Designing a nanobody against 14-3-3 protein epsilon

The target, 14-3-3 protein epsilon: MTEREDNVYKAKLAEQAERYDEMVEAMKAVAGMDVELTVEERNLLSVAYKNVIGARRASWRIISSIEQKEENKGGEEKLEMIRNYRIAVENELKDICSDILGLLDKHLIPTASSGE

The starting nanobody: EVQLVESGGGLVQPGGSLTLSCAASGFTFGDHNMAWYRQAPGKKRELVAGIIFVGVLIYMDSVKGRFTISRDNAKNSVYLQMNSLRAEDTAVYYCATGDEDDVINFLLGSGILLWGQGTLVTVSS

A model of the two together, with the target as the first chain:
């Protein structure tokens, strides 16, 4: 199997194992090669990023709920740690979005916007 | 009801400026992906600029340095400041929102959950 085929297979395994951060890394390796993505490869890349974003958004909502409850109780001692954790998850989301923008600018948007 | 309403379009000379507004109602704006698209006559609708949740901004190369997307949480609104306008910017401009998690398809124009009605921008002498 070629290196490209290896990474596509790794992405499929990672999806089945629900290891979506690894799924993203495998498909980023595919997207970094010199050839256009196939339909299957574009779908795998999209599925991978949808899942990693969804997981971080779910975490963010949980942390935000914990933060609100602690504010209502007046538990100021824990709030700094809770807020720092929320910010850490927000930064992960920003990093994931920055990865997506890089991929779209180089590999996806020129293909999708060819009708201009 | 959940809706997006654009305003601010009009006729402007080349080199001029316009500010488009998009007001959202019926949902909390800060969690949603928002974007401006445009459609020139006889052309496909294309992405112009976007705000991905948590405040990540994107711009297409054709508008970088000339257009600025921003939001005002107090007014639940998104804006598109358009400067140094050119004839090729003539189009109907649409505000759009989509699935928060499906960023790639949202930016490609797939999976749009709600479109505004559009506002016409004409750049002509």
């Amino acid at each position: 199997m070629t290196e490209r085929e290896d990474n596509v297979y790794k992405a499929k395994l990672a999806e089945q194992a629900e290891r979506y951060d690894e799924m993203v890394e495998a498909m980023k390796a595919v997207a970094g090669m010199d050839v256009e993505l196939t339909v299957e490869e574009r779908n795998l890349l999209s599925v991978a990023y949808k899942n990693v974003i969804g997981a971080r958004r779910a975490s963010w909502r949980i942390i935000s709920s914990i933060e609100q409850k602690e504010e209502n109780k007046g538990g100021e001692e824990k709030l700094e740690m809770i807020r720092n954790y929320r910010i850490a998850v927000e930064n992960e989301l920003k990093d994931i979005c920055s990865d997506i923008l890089g991929l779209l600018d180089k590999h996806l948007i020129p293909t999708a916007s060819s009708g201009e | 009801e959940v809706q997006l309403v654009e305003s601010g379009g009009g006729l402007v000379q080349p080199g001029g400026s316009l500010t488009l507004s998009c007001a959202a109602s019926g949902f909390t704006f800060g969690d949603h992906n928002m974007a401006w698209y445009r459609q020139a006559p006889g052309k496909k609708r294309e992405l112009v600029a976007g705000i991905i949740f948590v405040g990540v901004l994107i711009y297409m190369d054709s508008v970088k340095g000339r257009f600025t997307i921003s939001r005002d949480n107090a007014k639940n609104s998104v804006y598109l400041q358009m400067n140094s306008l050119r004839a090729e910017d003539t189009a109907v401009y649409y505000c759009a929102t989509g699935d928060e998690d499906d960023v790639i398809n949202f930016l490609l124009g797939s999976g749009i959950l709600l479109w505004g009605q559009g506002t016409l921008v004409t750049v002509s002498s």

The site lies on target helices. It combines hydrophobic residues, including Leu45, Ile53, Leu93, Cys97, Ile100, Leu101 and Leu104, with charged ones such as Arg42, Lys50, Arg57 and Asp105. The binder meets it mainly through its CDR2 and CDR3 loops. Numbering is sequential along each chain and follows no antibody scheme.

All structures and binding outcomes here are computed, not measured. Each round modifies the current lead, initially the starting nanobody, and is compared with it.

Round 1. Does the Asp102Gly variant outperform the current lead at binding?

Prediction: No, they perform alike. In CDR3, Asp102 only grazes target Ser46 and Lys50, and glycine still brushes Lys50, so there seems little to lose. Binder Asp31 gains a salt bridge to target Arg61, but the lead is unchanged.

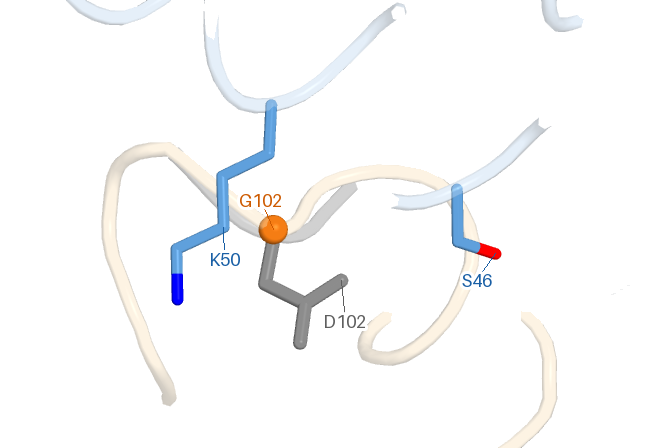
Asp102Gly beside Ser46 and Lys50, with the old side chain gray, the new residue orange and target residues blue. Dashes in these pictures mark polar contacts in a single prediction; the text goes by what most predictions agree on, which may be fewer bonds.

Round 2. Could Ile58Leu give the binder a tighter hold on the target?

Prediction: No, the hold stays similar. This CDR2 isoleucine rests against target Leu101, and leucine reaches Cys97 as well. Exchanging similar hydrocarbon side chains apparently changes little, so isoleucine stays.

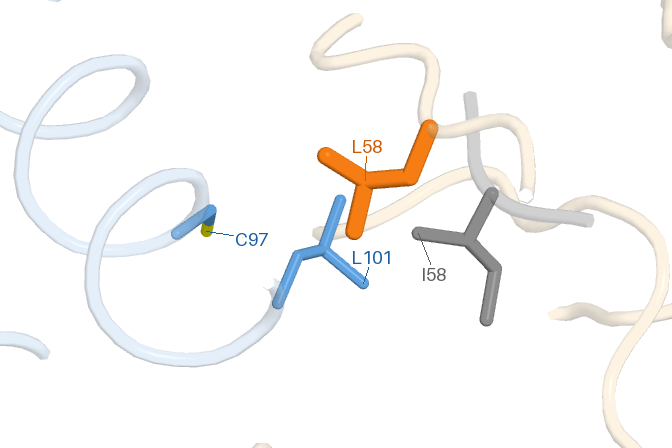
Ile58Leu with target Cys97 and Leu101.

Round 3. In which direction does Glu100Ala push binding?

Prediction: Upward. Both residues at this CDR3 position lie against target Arg57, and the glutamate forms no salt bridge despite its opposite charge. The contacts do not explain the gain. Ala100 is carried forward.

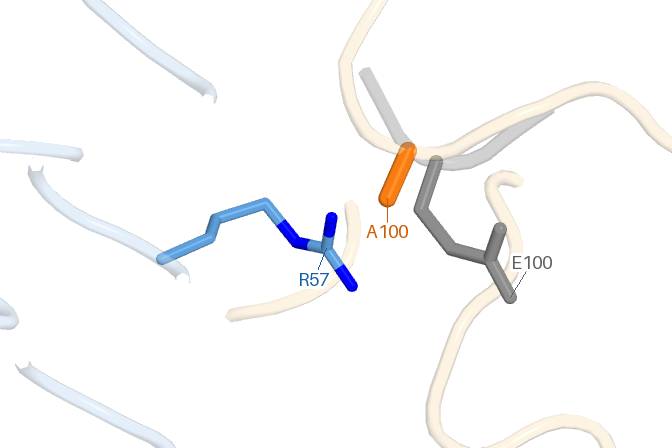
Glu100Ala with target Arg57.

Round 4. Can the Ile58Lys variant out-bind the current lead?

Prediction: Yes, it can. Lysine preserves the contact with target Leu101 and adds a salt bridge to target Asp105, while binder Val56 also reaches Leu101. Since leucine brings no gain here, the likely advantage is a positive tip on a hydrocarbon stem. Lys58 is kept.

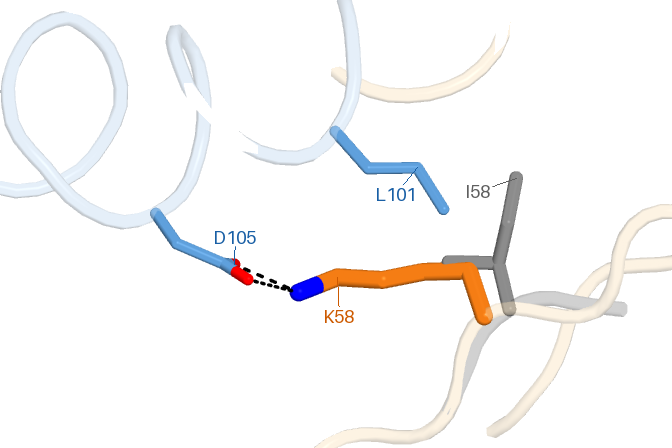
Ile58Lys with target Leu101 and Asp105.

Round 5. In what direction, if any, would Leu57Ala with Leu107Phe move binding?

Prediction: Upward. In CDR2, Ala57 gives up a faint contact with target Leu101. In CDR3, Leu107 meets target Leu104, whereas phenylalanine spans Leu101 and Leu104. The ring may cover this hydrophobic patch better, but other contacts shift too, including a new salt bridge from binder Asp31 to target Arg61. Neither substitution can be credited alone, and both are kept.

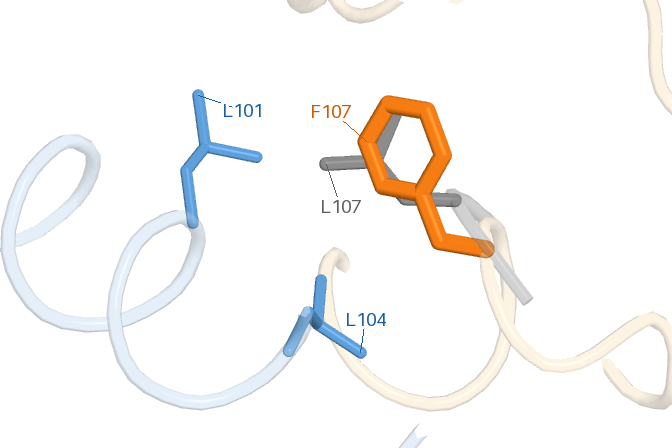
Leu107Phe with target Leu101 and Leu104.

Round 6. How does the Asp101Ser variant fare against the target compared with the current lead?

Prediction: It fares about equally. In CDR3, Asp101 touches target Lys50 and forms a salt bridge with Arg57. Serine loses the bridge and sits against target Lys50 and Ile53, suggesting that this charge is dispensable. The lead keeps aspartate.

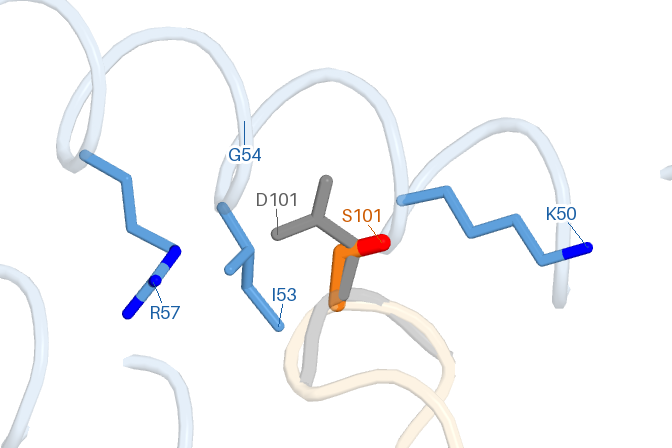
Asp101Ser with target Lys50, Ile53, Gly54 and Arg57.

Round 7. Does the variant with Asp31Asn and Leu108Lys outperform the current lead?

Prediction: No, they perform alike. In CDR1, Asn31 trades salt bridges with target Arg57 and Arg61 for a hydrogen bond to Arg57. In CDR3, Lys108 loses leucine's packing against target Arg42 and Leu104 and puts a like charge near Arg42. Both changes look costly, and new contacts from binder Asp101 and Ile104 may compensate. Neither is kept.

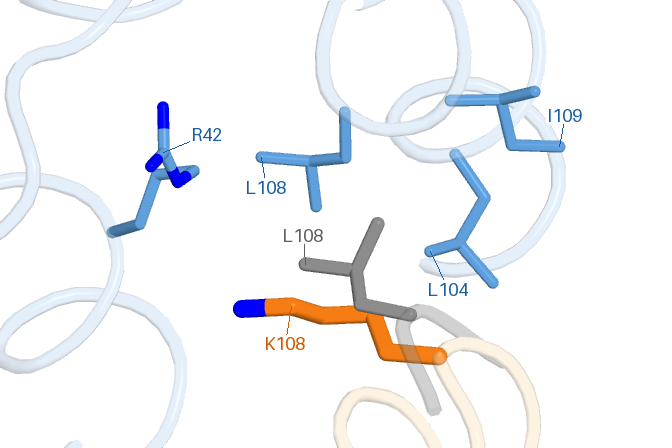
Binder Leu108Lys with target Arg42, Leu104, Leu108 and Ile109.

Round 8. Could Asp101Tyr give the binder a tighter hold?

Prediction: No, a looser hold. Tyrosine replaces the salt bridge with packing against target Ile53, Gly54 and Arg57 and a hydrogen bond to Arg61. Serine loses the same bridge harmlessly, so the ring's bulk is the likelier problem. The lead stands.

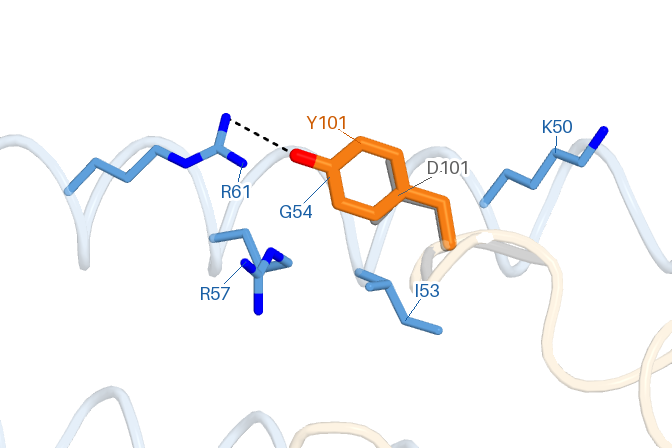
Asp101Tyr with target Lys50, Ile53, Gly54, Arg57 and Arg61.

Round 9. In which direction do Asp101Ser and Val103Tyr together push binding?

Prediction: Downward. Ser101 meets target Arg57 through a hydrogen bond instead of a salt bridge. In CDR3, Tyr103 retains valine's contacts with target Ile53 and Ile100 and adds Cys97, which binder Phe53 and Val54 stop touching. Serine alone is neutral, so tyrosine probably crowds the neighboring CDR2 loop. The pair is dropped.

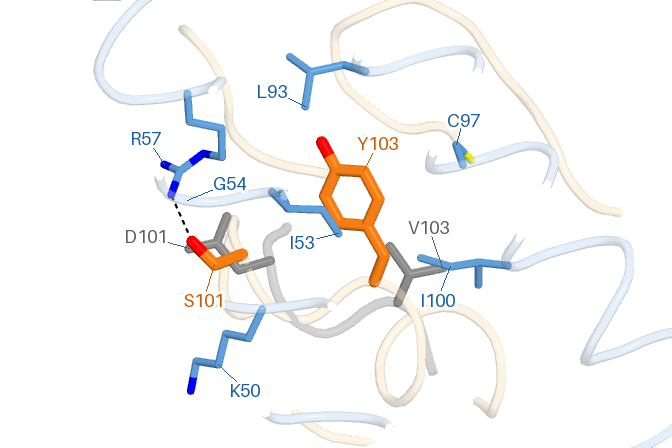
Val103Tyr and Asp101Ser with target Ile53, Arg57, Cys97 and Ile100.

Round 10. Can the variant with Asp31Lys and Phe107Leu out-bind the current lead?

Prediction: No, it falls short. Lys31 forfeits the salt bridges to target Arg57 and Arg61, and Leu107 holds target Leu104 but lets go of Leu101. The reversed charge, the reduced hydrophobic cover or both could be responsible. Asp31 and Phe107 remain.

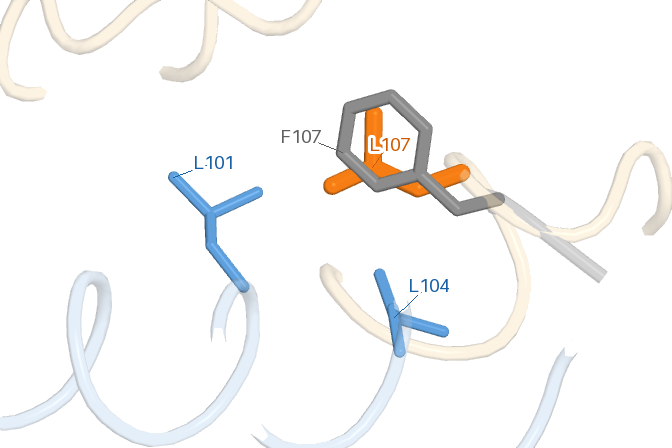
Phe107Leu with target Leu101 and Leu104.

Round 11. In what direction, if any, would Gly30Glu move binding?

Prediction: No direction; it stays put. Glycine and glutamate alike only skim target Arg57 from CDR1, and the added charge forms no salt bridge. Glycine stays.

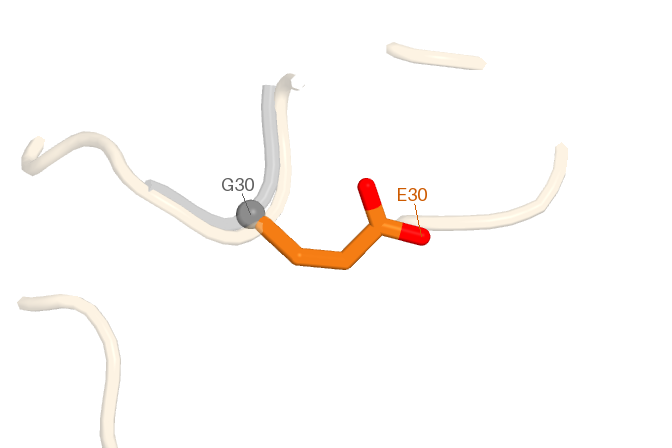
Gly30Glu, with no target residue close enough to be drawn.

Round 12. How does the variant with Asp101Tyr and Ile104Tyr fare compared with the current lead?

Prediction: It fares far worse. Tyr101 again loses the salt bridge to target Arg57. In CDR3, Ile104 nestles against target Leu45, Tyr49 and Ile100, and its replacement exchanges Tyr49 for Ser46 and Leu104. Binder Phe53 and Val54 also lose target Cys97. Two added rings may be more than this loop can accommodate, and neither is kept.

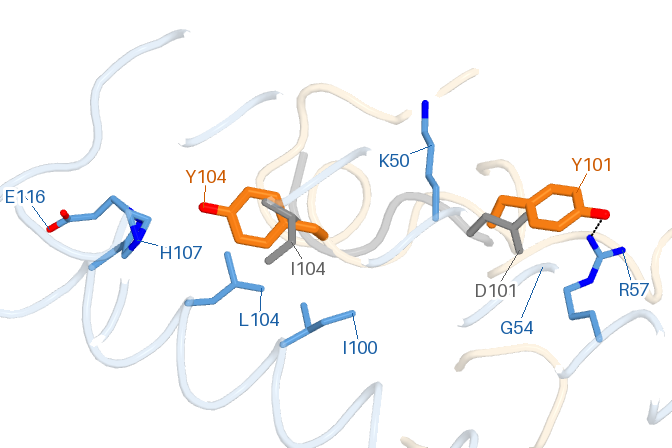
Ile104Tyr and Asp101Tyr with target Lys50, Gly54, Arg57, Ile100 and Leu104.

Round 13. Does the variant with Phe53Asp and Ile104Leu outperform the current lead?

Prediction: No, they perform alike. In CDR2, Phe53 lies across target Ile53, Arg57, Leu93 and Cys97, whereas aspartate makes a salt bridge to Arg57. Binder Leu104 keeps target Leu45 and Ile100 while swapping Tyr49 for Ser46 and Leu104. Gains and losses may cancel, and the lead is unchanged.

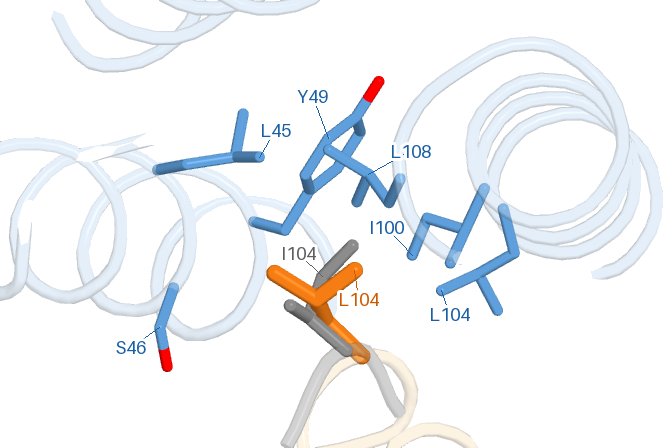
Ile104Leu with target Leu45, Ser46, Tyr49, Ile100 and Leu104.

Round 14. Could Ile104Tyr alone give the binder a tighter hold?

Prediction: No, the hold stays similar. The ring leaves target Tyr49 but keeps Leu45 and Ile100 and reaches target Ser46, Leu104 and Leu108. The large drop in round 12 therefore seems to arise from combining it with Tyr101. Isoleucine stays.

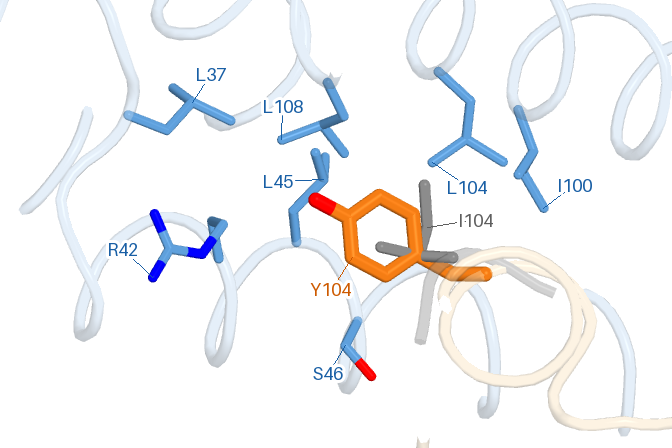
Ile104Tyr with target Leu45, Ser46, Ile100, Leu104 and Leu108.

Round 15. In which direction does Ser110Thr push binding?

Prediction: Nowhere; it stays put. This CDR3 serine hardly reaches target Arg42, and threonine makes no lasting contact, as might be expected at the rim of an interface. Serine remains.

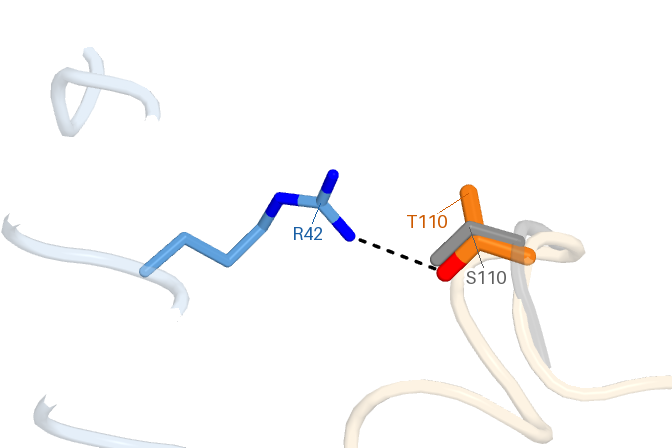
Ser110Thr with target Arg42.

Round 16. Can the variant with Ile52Thr and Asp101Asn out-bind the current lead?

Prediction: Yes, it can. In CDR2, Thr52 keeps isoleucine's contact with target Cys97, while Asn101 replaces the salt bridge to target Arg57 with a hydrogen bond. Binder Val56 regains target Lys94 and Cys97, lost in round 5, perhaps because the smaller threonine lets the loop settle. The two effects cannot be separated, and both substitutions are kept.

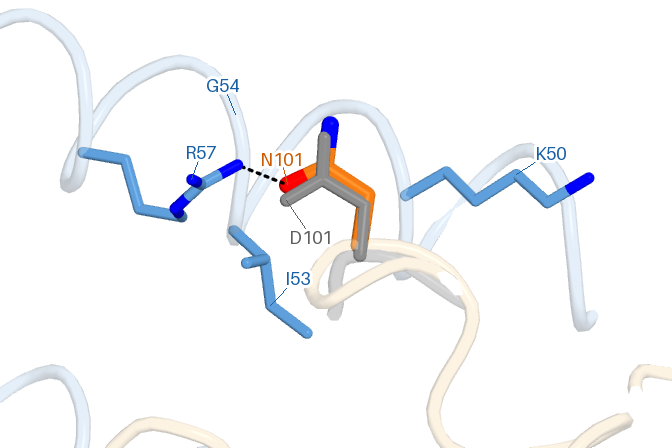
Asp101Asn with target Lys50, Ile53, Gly54 and Arg57.

The best design overall carries Ile52Thr, Leu57Ala, Ile58Lys, Glu100Ala, Asp101Asn and Leu107Phe, and is predicted to bind far better than the starting nanobody.

Its sequence: EVQLVESGGGLVQPGGSLTLSCAASGFTFGDHNMAWYRQAPGKKRELVAGITFVGVAKYMDSVKGRFTISRDNAKNSVYLQMNSLRAEDTAVYYCATGDANDVINFFLGSGILLWGQGTLVTVSS

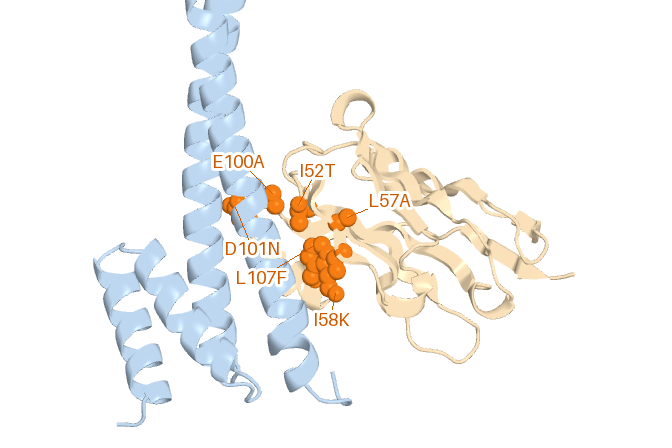
The final complex, with the target pale blue, the binder pale orange and side chains that differ from the start as orange spheres.

The predictions favor a binder that covers the target's hydrophobic surface, here with Phe53, Val54 and Val56 from CDR2 and Val103, Ile104, Phe107 and Leu108 from CDR3. Position 103 appears to need a compact side chain, while 104 tolerates more variety. The clearest single gains come from alanine at 100 and from lysine at 58, which pairs with target Asp105. Phe107, Ala57, Thr52 and Asn101 have support only as members of pairs.

Near target Arg57, the predictions favor a small polar residue at binder position 101, with no need for charge, and aspartate or possibly asparagine at 31. They disfavor tyrosine at 101, especially alongside tyrosine at 104, and probably tyrosine at 103. They also argue against combining a positive charge at 31 with loss of the ring at 107.